The target is Veg protein, modelled here with a single-domain antibody (a nanobody) as its binder.

Target sequence: MAKSILEIKQELEGRVGQRVLVTAQAGRKRVAKHHGVLSKTYPAIFVVHVNEGQGQISRISYSYTDLLTQNISIDFEDEEAQA

Starting nanobody: QVQLVESGGGSVQAGGSLRLSCAASGNTSINGTMGWFRQAPGKEREGVAALSRRSGSTYYADSVKGRFTVSLDNAKNTVYLQMNSLKPEDTALYYCAAKYLNLLRSMVREGRPNYWGQGTQVTVSA

A model of the two together, with the target as the first chain:
């Protein structure tokens, strides 16, 4: 358990400042998608700054465990697929 | 825990083809990216190809683009590397690898997977 969380945390630490899309379960059959910037990592969670429009910025925190269990997913804008 | 077991390596003459398989077992749902690396004698291990399990998108090293194809059979939790038009410089120990996050380009270019297979030898003779 702690090794996989540490590995995810280390990967995200190296990517602070990158633009991301976080997809989270928001209920039965529903997902919430948040475009933002990966702003900070902590021992158990990471924070994404989401531009809500009109100059408003929200800070949303997510757990590394939720990534590991796939309750949320994170995509990095700089990760392009080849055709 | 994830375990990766490669198979399909062997010897082939230049111009030939081989198909590598990598069977994944254990808690395989955690892997966002799967891919292939290789290490030739006296060289550093390099990324070859990767596939996103979420989107099916692929990314290839320039040296193999157009000749190698990575694919996934979700039902069997098996990733494949179809290698066509093989060259002597493709001779290497080939490793299957998996990464928790969906980091397709970075898997190939930076080479930091979370799990490795044992490797399978591919030898291409002139």
């Amino acid at each position: 358990m702690a090794k996989s969380i540490l590995e995810i945390k280390q990967e995200l630490e190296g990517r602070v400042g990158q633009r991301v899309l976080v997809t989270a379960q928001a209920g039965r059959k529903r997902v919430a998608k948040h475009h933002g910037v990966l702003s900070k990592t902590y021992p158990a969670i990471f924070v994404v700054h989401v531009n809500e429009g009109q100059g408003q910025i929200s800070r949303i925190s997510y757990s590394y465990t939720d990534l590991l269990t796939q309750n949320i997913s994170i995509d990095f804008e700089d990760e392009e697929a080849q055709a | 825990q994830v375990q990766l077991v490669e198979s399909g390596g062997g010897s082939v003459q230049a111009g030939g083809s081989l198909r590598l398989s990598c069977a994944a077992s254990g808690n395989t749902s955690i892997n966002g990216t799967m891919g292939w690396f290789r290490q030739a004698p006296g060289k550093e291990r390099e990324g070859v190809a990767a596939l996103s399990r979420r989107s099916g998108s692929t990314y290839y090293a320039d040296s193999v683009k157009g000749r190698f194809t990575v694919s996934l059979d979700n039902a069997k939790n098996t990733v494949y590397l179809q290698m066509n038009s093989l060259k002597p410089e493709d001779t290497a120990l080939y490793y299957c690898a998996a990464k928790y996050l969906n980091l397709l380009r970075s898997m190939v270019r930076e080479g930091r997977p979370n799990y490795w297979g044992q490797g399978t030898q591919v030898t291409v003779s002139a």

The site on Veg takes in a helical stretch from E7 to R15, helical L67 and L68, the strand from S73 to F76, and the acidic run D78 to E80 near the C-terminus. The nanobody meets it mainly through its three variable loops, CDR1 to CDR3. Numbering is sequential along each chain, with no antibody scheme applied. All structures and binding outcomes here come from calculation, not experiment. Each round mutates the nanobody and is compared with the baseline, the best design up to that point.

In CDR3, Y100 packs against the target's S4, E7 and I8 and hydrogen-bonds to E7. What does Y100G do? It is predicted to bind much worse. Glycine keeps no steady contact, and new hydrogen bonds from the binder's S55 and S57 to the target's E80 do not compensate. Losing the ring probably leaves that end of the helix uncovered.

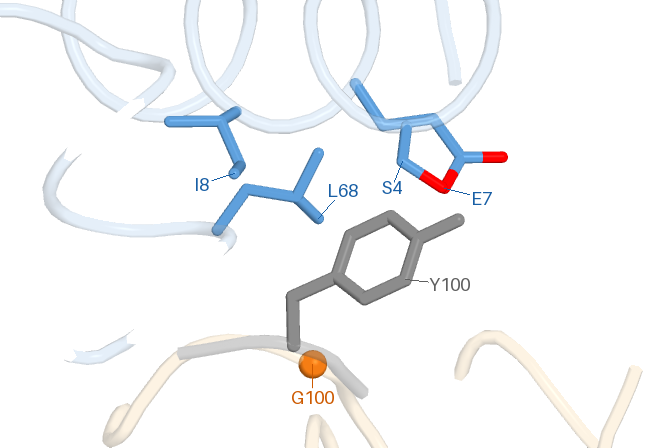
Y100G near the target's S4, E7, I8 and L68, with the old side chain gray, the new one orange and target residues blue. Only one of the repeated predictions is pictured each time, with dashes for its possible hydrogen bonds; a bond that most other predictions lack is treated as absent in the text.

How does Y59D/Y100L/R105H fare? Besides replacing that tyrosine, it changes Y59 in CDR2, which rests on the target's Q82, and R105 in CDR3, which lies against the target's E79 and hydrogen-bonds to it through the backbone. The calculation strongly disfavors it and finds no reliable pose. Leucine cannot make tyrosine's hydrogen bond, and the other mutations make the binder more negative near an acidic tail, but their effects cannot be separated.

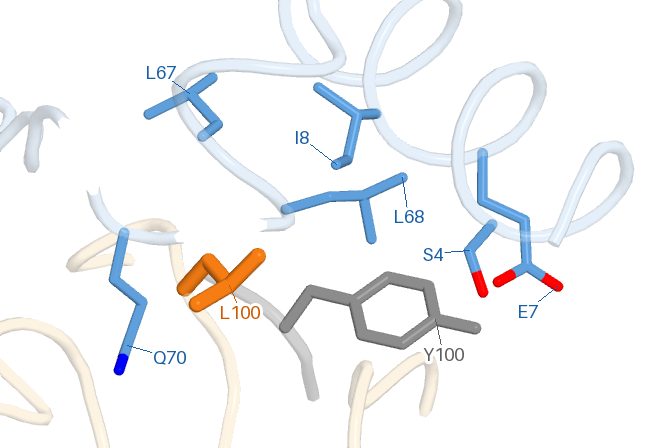
Y100L with the target's S4, E7, I8, L67, L68 and Q70.

T58 in CDR2 shares a backbone hydrogen bond with the target's Q82, while Y59 and R105 touch the target's Q82 and E79 respectively. What follows from T58D/Y59R/R105E? The variant scores far below the baseline, with no dependable placement on Veg. A glutamate at 105 could be repelled by the target's acidic run, though that is only one possible cause.

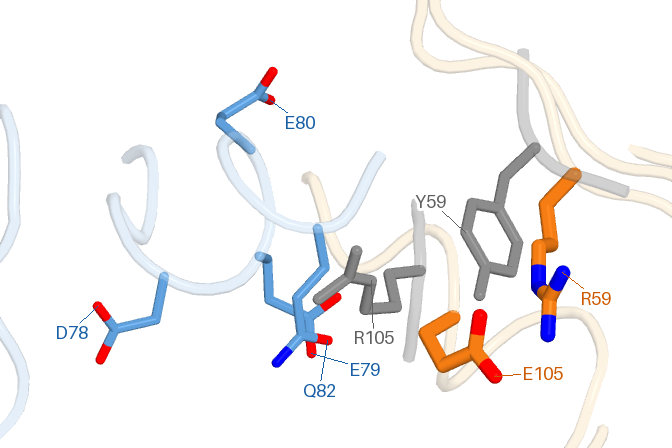
R105E and Y59R with the target's D78, E79, E80 and Q82.

R54 in CDR2 leans on the target's S73 and forms a salt bridge with its D75. What is the effect of R54P? The modelled interface deteriorates. Proline makes no lasting contact, and the binder's I30 lets go of the target's L68 while Y100 loses its hydrogen bond. The binder's N31 and L101 do reach the target's Q70 and L12, respectively. The missing charge pair is a likely cost, and proline may also constrain the loop.

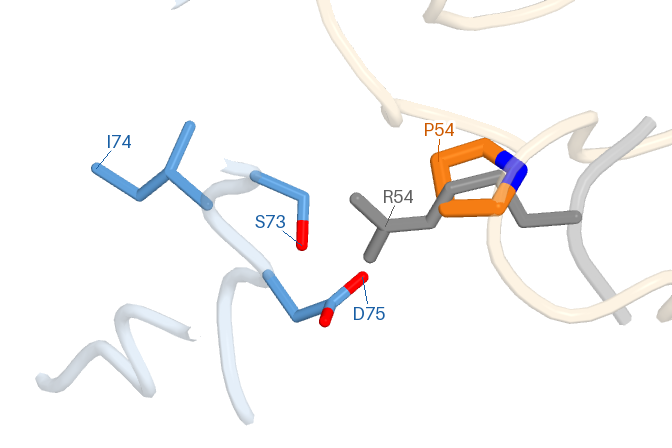
R54P beside the target's S73, I74 and D75.

K99 in CDR3 pairs with the target's E11, whereas the binder's T28 and R109 have no steady partner. How does T28I/K99R/R109E compare? It is predicted to bind worse. I28 and E109 still hold nothing, and R99 keeps the salt bridge but sits close to the target's R15. Repulsion between the arginines may outweigh the contacts that other binder residues gain with the target's E80 and L12, although K99R is not tested alone.

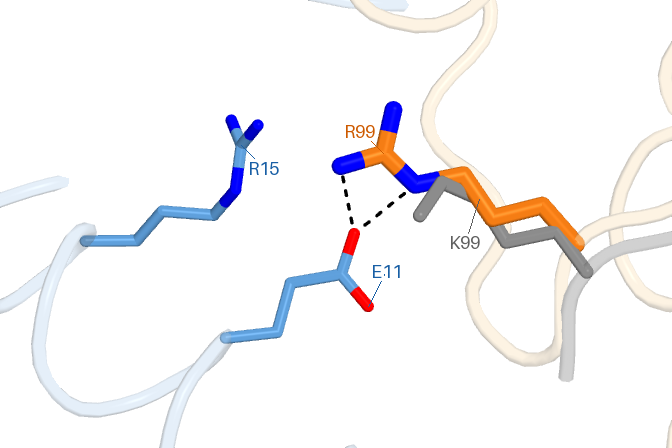
K99R with the target's E11 and R15.

In CDR3, L103 nestles among the target's E11, R15, F76 and E79, and S106 hydrogen-bonds to that same R15 and E79. With the binder's Y59 on the target's Q82 also changing, where does Y59W/L103V/S106Q land? It scores far below the baseline and has no trustworthy pose. Valine may be too short to fill the space, or glutamine too long for serine's bonds, and the tryptophan could also contribute.

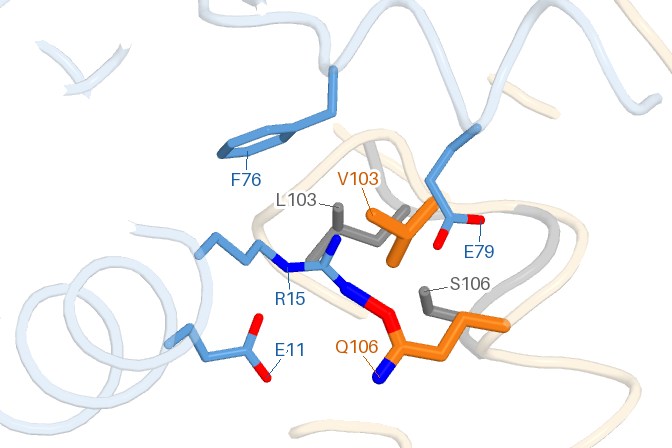
L103V and S106Q with the target's E11, R15, F76 and E79.

The binder's R54 and N102 both engage the target's D75, by a salt bridge and a hydrogen bond, and its Y59 contacts the target's Q82. What comes of R54S/Y59G/N102L? Predicted binding is much worse, and no convincing complex emerges. Taking both polar partners from D75 plausibly loosens the hold on the strand, but the glycine's share is unknown.

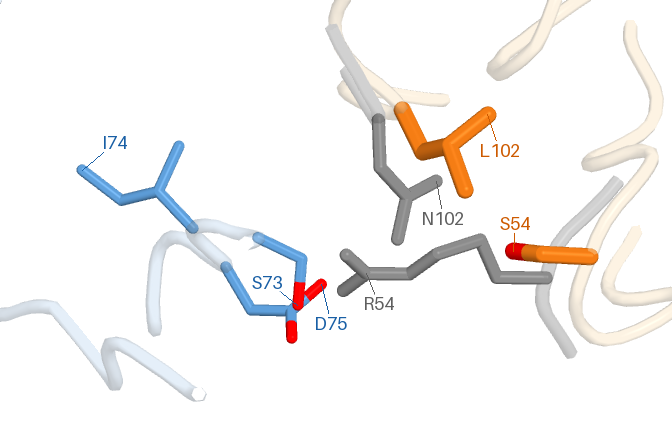
R54S and N102L near the target's S73, I74 and D75, with the variant laid onto the earlier design's pose.

Within CDR3, L101 touches the target's E11, N102 bonds to its D75, and E110 forms a salt bridge with its R15. How is L101F/N102M/E110P judged? It is heavily disfavored by the calculation, which cannot settle on a pose. Methionine and proline give up the polar side chains behind the latter contacts, and proline may reshape the loop. Nothing here isolates the phenylalanine.

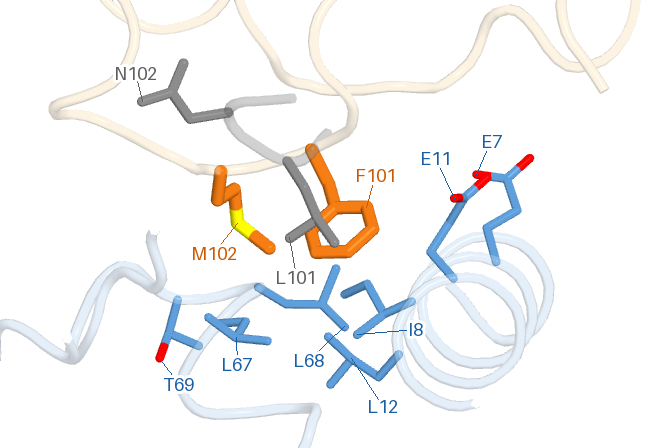
L101F and N102M with the target's E7, I8, E11, L12, L67, L68 and T69.

The binder's S57 only grazes the target's A81, its L101 rests on the target's E11, and its L103 sits among the target's E11, R15, F76 and E79. What does S57A/L101F/L103F bring? This variant is predicted to bind better and becomes the baseline. F101 reaches a hydrophobic patch formed by the target's I8, L12, L67, I74 and F76, while F103 keeps leucine's partners. A57 packs on the target's E80, which also gains a hydrogen bond from the binder's S52. A few contacts fade, including that of the binder's Y100 with the target's S4.

Burying the ring at 101 is the most appealing explanation, though the mutations arrive together. The result also suggests that the previous round's trouble lay with N102M, E110P or that particular combination.

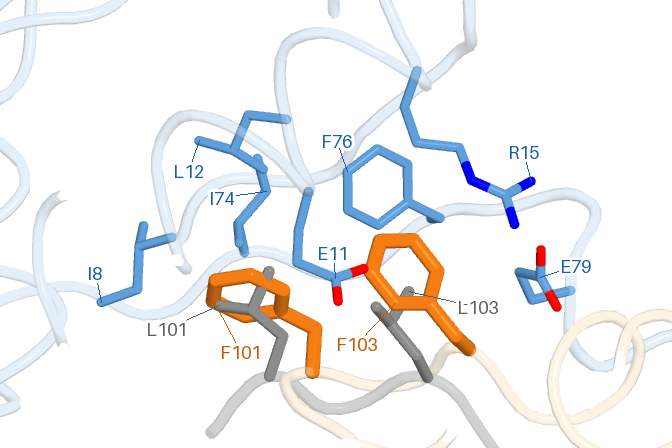
L101F and L103F with the target's I8, E11, L12, R15, I74, F76 and E79.

In this baseline, the binder's N102 packs on the target's D75 and F76 and hydrogen-bonds to the F76 backbone and to E80. What happens with N102Y? The modelled interface deteriorates sharply, leaving no reliable pose. A compact amide seems suited to this spot, where tyrosine is probably too large to make the same bonds. Leucine and methionine, tried earlier, cannot make them either.

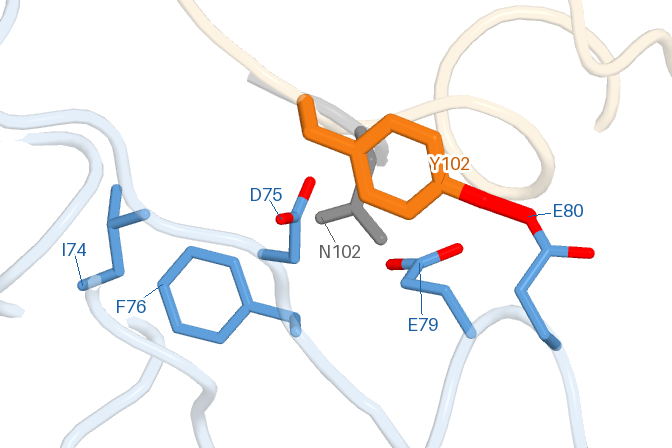
N102Y with the target's I74, D75, F76, E79 and E80.

I30 in CDR1 covers the target's I8 and L68, N102 holds the strand, and F103 lies among the target's E11, R15, F76 and E79. How does I30V/N102H/F103R do? It scores far below the baseline, and its placement is uncertain. Arginine at 103 would have acidic neighbours but would also face the target's R15 and nonpolar F76. That mismatch, a poorly fitting histidine or the shorter valine could each be responsible.

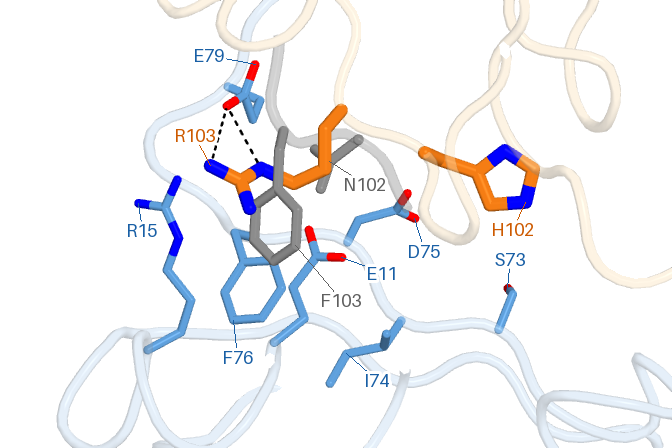
F103R and N102H with the target's E11, R15, S73, I74, D75, F76 and E79.

The binder's T58 now just brushes the target's Q82. What does T58D do by itself? The calculation favors it, and it is carried into the baseline. D58 has no steady target contact, and the only gain is that the binder's L104 packs on the target's E79. The contacts do not really explain the improvement. T58D also appeared in the strongly disfavored T58D/Y59R/R105E, so the other mutations or the different background probably mattered there.

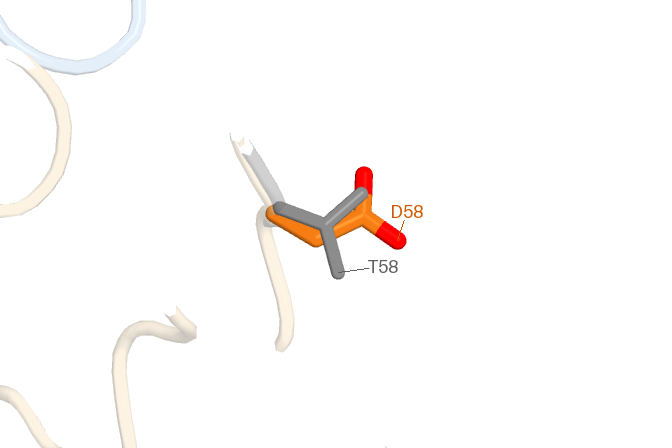
T58D, with no target residue close enough to be drawn.

The binder's R54 currently hydrogen-bonds to the target's S73 and both packs and pairs with its D75. What is the result of R54S alone? It is predicted to bind worse. Serine holds nothing steadily, and the binder's L104 stops packing on the target's E79. Together with the proline result, this suggests that position 54 needs length and positive charge to reach the aspartate.

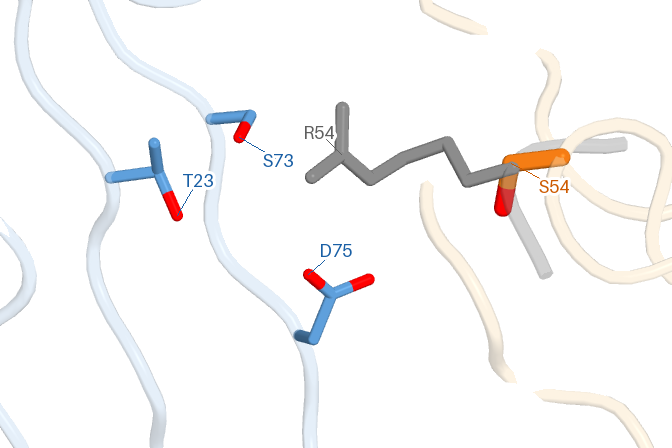
R54S with the target's T23, S73 and D75.

S52 in CDR2 hydrogen-bonds to the target's E80. How does S52R compare? It scores below the baseline. Arginine turns to the target's E79, packing on it and bonding to its backbone without forming a salt bridge. The binder's Y100 and R105 pick up contacts, but its S55 loses the bond to the target's E80 and its R54 loses part of its grip on the strand. The long side chain appears to unsettle its CDR2 neighbours.

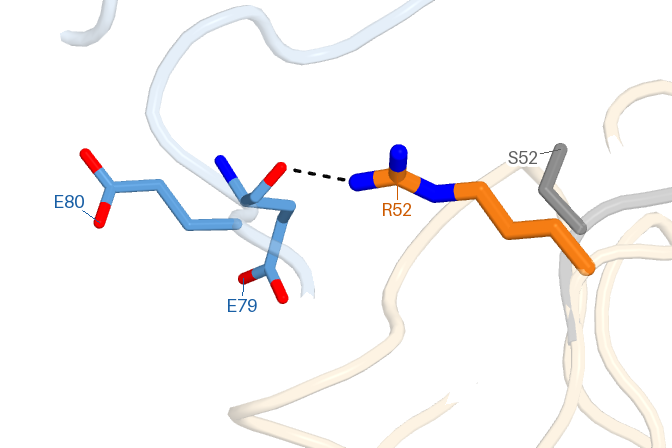
S52R with the target's E79 and E80.

The binder's I30 covers the target's I8 and L68, F101 occupies the hydrophobic patch, and F103 lies between the target's helix and its F76 and E79. What does I30L/F101W/F103W yield? The calculation disfavors it by a wide margin and offers no credible pose. Paired tryptophans may be more than the surface can accommodate, although the change of shape at 30 cannot be excluded.

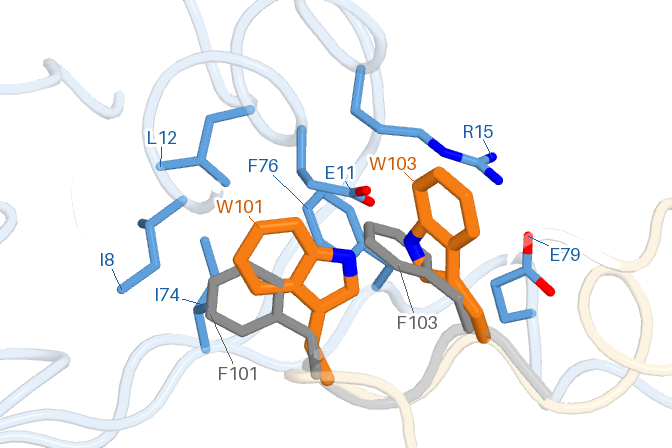
F101W and F103W with the target's I8, E11, L12, R15, I74, F76 and E79.

The binder's S52 bonds to the target's E80, L104 packs on the target's E79 and E80, and N114 hydrogen-bonds to the target's E11. Where does S52A/L104M/N114V stand? The modelled interface deteriorates. A52 hardly reaches E80, and M104 keeps its packing and backbone bond with E79 alone. V114 rests on the target's E7 and E11 without a hydrogen bond, and CDR1 loses some packing as R54 shifts. Exchanging polar partners of glutamates for nonpolar ones is a plausible cost, but no single mutation can be blamed.

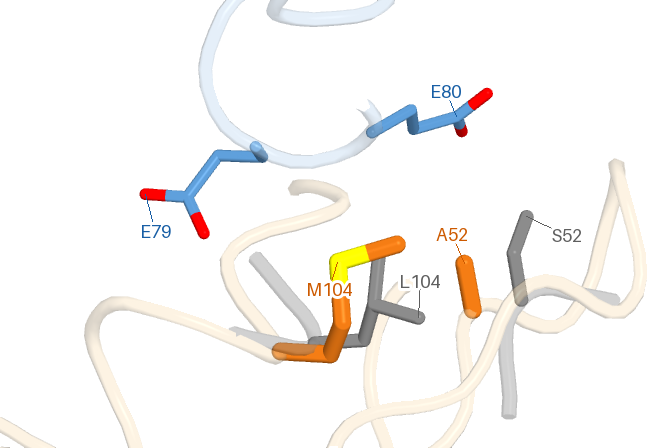
L104M and S52A with the target's E79 and E80.

The binder's Y100 bonds to the target's E7 and packs on E7 and E11, while F101 fills the hydrophobic patch and F103 sits against the target's E11, R15, F76 and E79. What about Y100E/F101L/F103L? It is predicted to bind far worse. E100 hydrogen-bonds to the target's S4 but brings negative charge close to E7. L101 touches the target's I8, E11 and L12, falling short of L67, I74 and F76, while L103 keeps the same partners. Charge repulsion and a less completely filled patch probably both contribute.

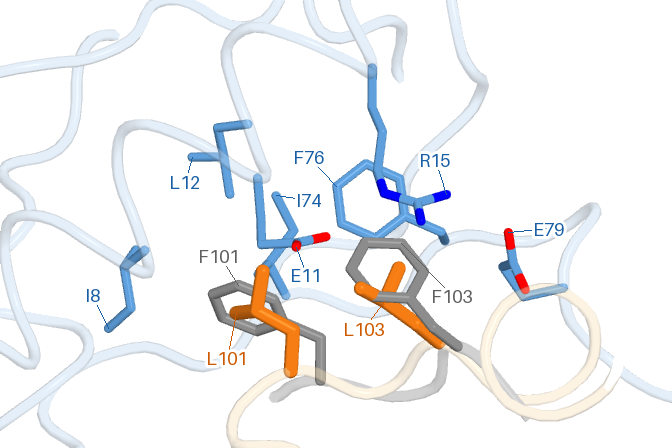
F101L and F103L with the target's I8, E11, L12, R15, I74, F76 and E79.

S55 in CDR2 hydrogen-bonds to the target's E80. What does S55G do? It scores far below the baseline, with no well-defined pose. Glycine removes the hydroxyl and makes the backbone more flexible, and either change could weaken the loop's hold on the glutamate.

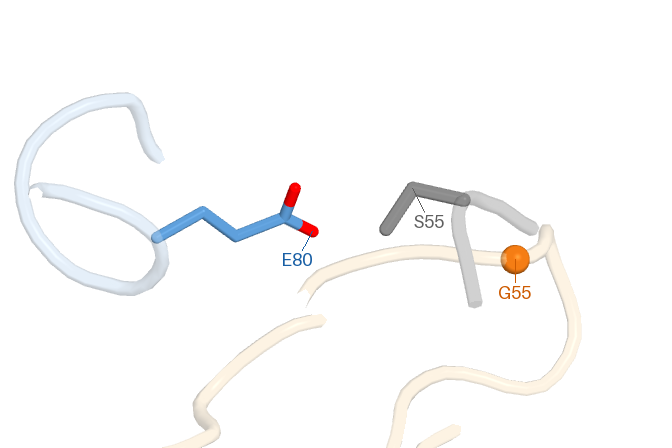
S55G near the target's E80, with the variant laid onto the earlier design's pose.

The best design overall is S57A/T58D/L101F/L103F. It is predicted to bind better than the starting nanobody, and its interface is modelled with confidence.

Final sequence: QVQLVESGGGSVQAGGSLRLSCAASGNTSINGTMGWFRQAPGKEREGVAALSRRSGADYYADSVKGRFTVSLDNAKNTVYLQMNSLKPEDTALYYCAAKYFNFLRSMVREGRPNYWGQGTQVTVSA

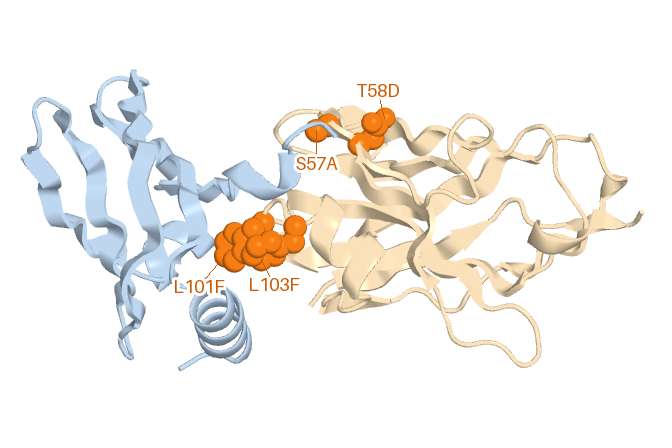
The whole final complex, with the target pale blue, the binder pale orange and side chains that differ from the start as orange spheres.

For this target, the predictions favor a hydrophobic centre in CDR3 surrounded by well-placed polar groups. The centre is phenylalanine at 101, against the target's I8, L12, L67, I74 and F76, with another at 103 beside the target's R15 and F76, though neither is tested alone. Tyrosine at 100 covers and bonds to the target's E7, and a small amide at 102 ties into the target's F76 backbone and E80. In CDR2, the predictions favor arginine at 54 for the target's D75 and small hydroxyl side chains at 52 and 55 for its E80. The binder's K99 and N114 serve the target's E11, residues 104 to 106 hold its E79, and I30 covers its I8 and L68. Aspartate at 58 is favored for reasons the contacts leave open.

The clearest changes to avoid, by these predictions, are glycine at 55 or 100, a bulky side chain at 52 or 102, and loss of the arginine at 54. Combined mutations also caution against tryptophans at both 101 and 103, negative charge beside the target's E7, and arginine crowding its R15.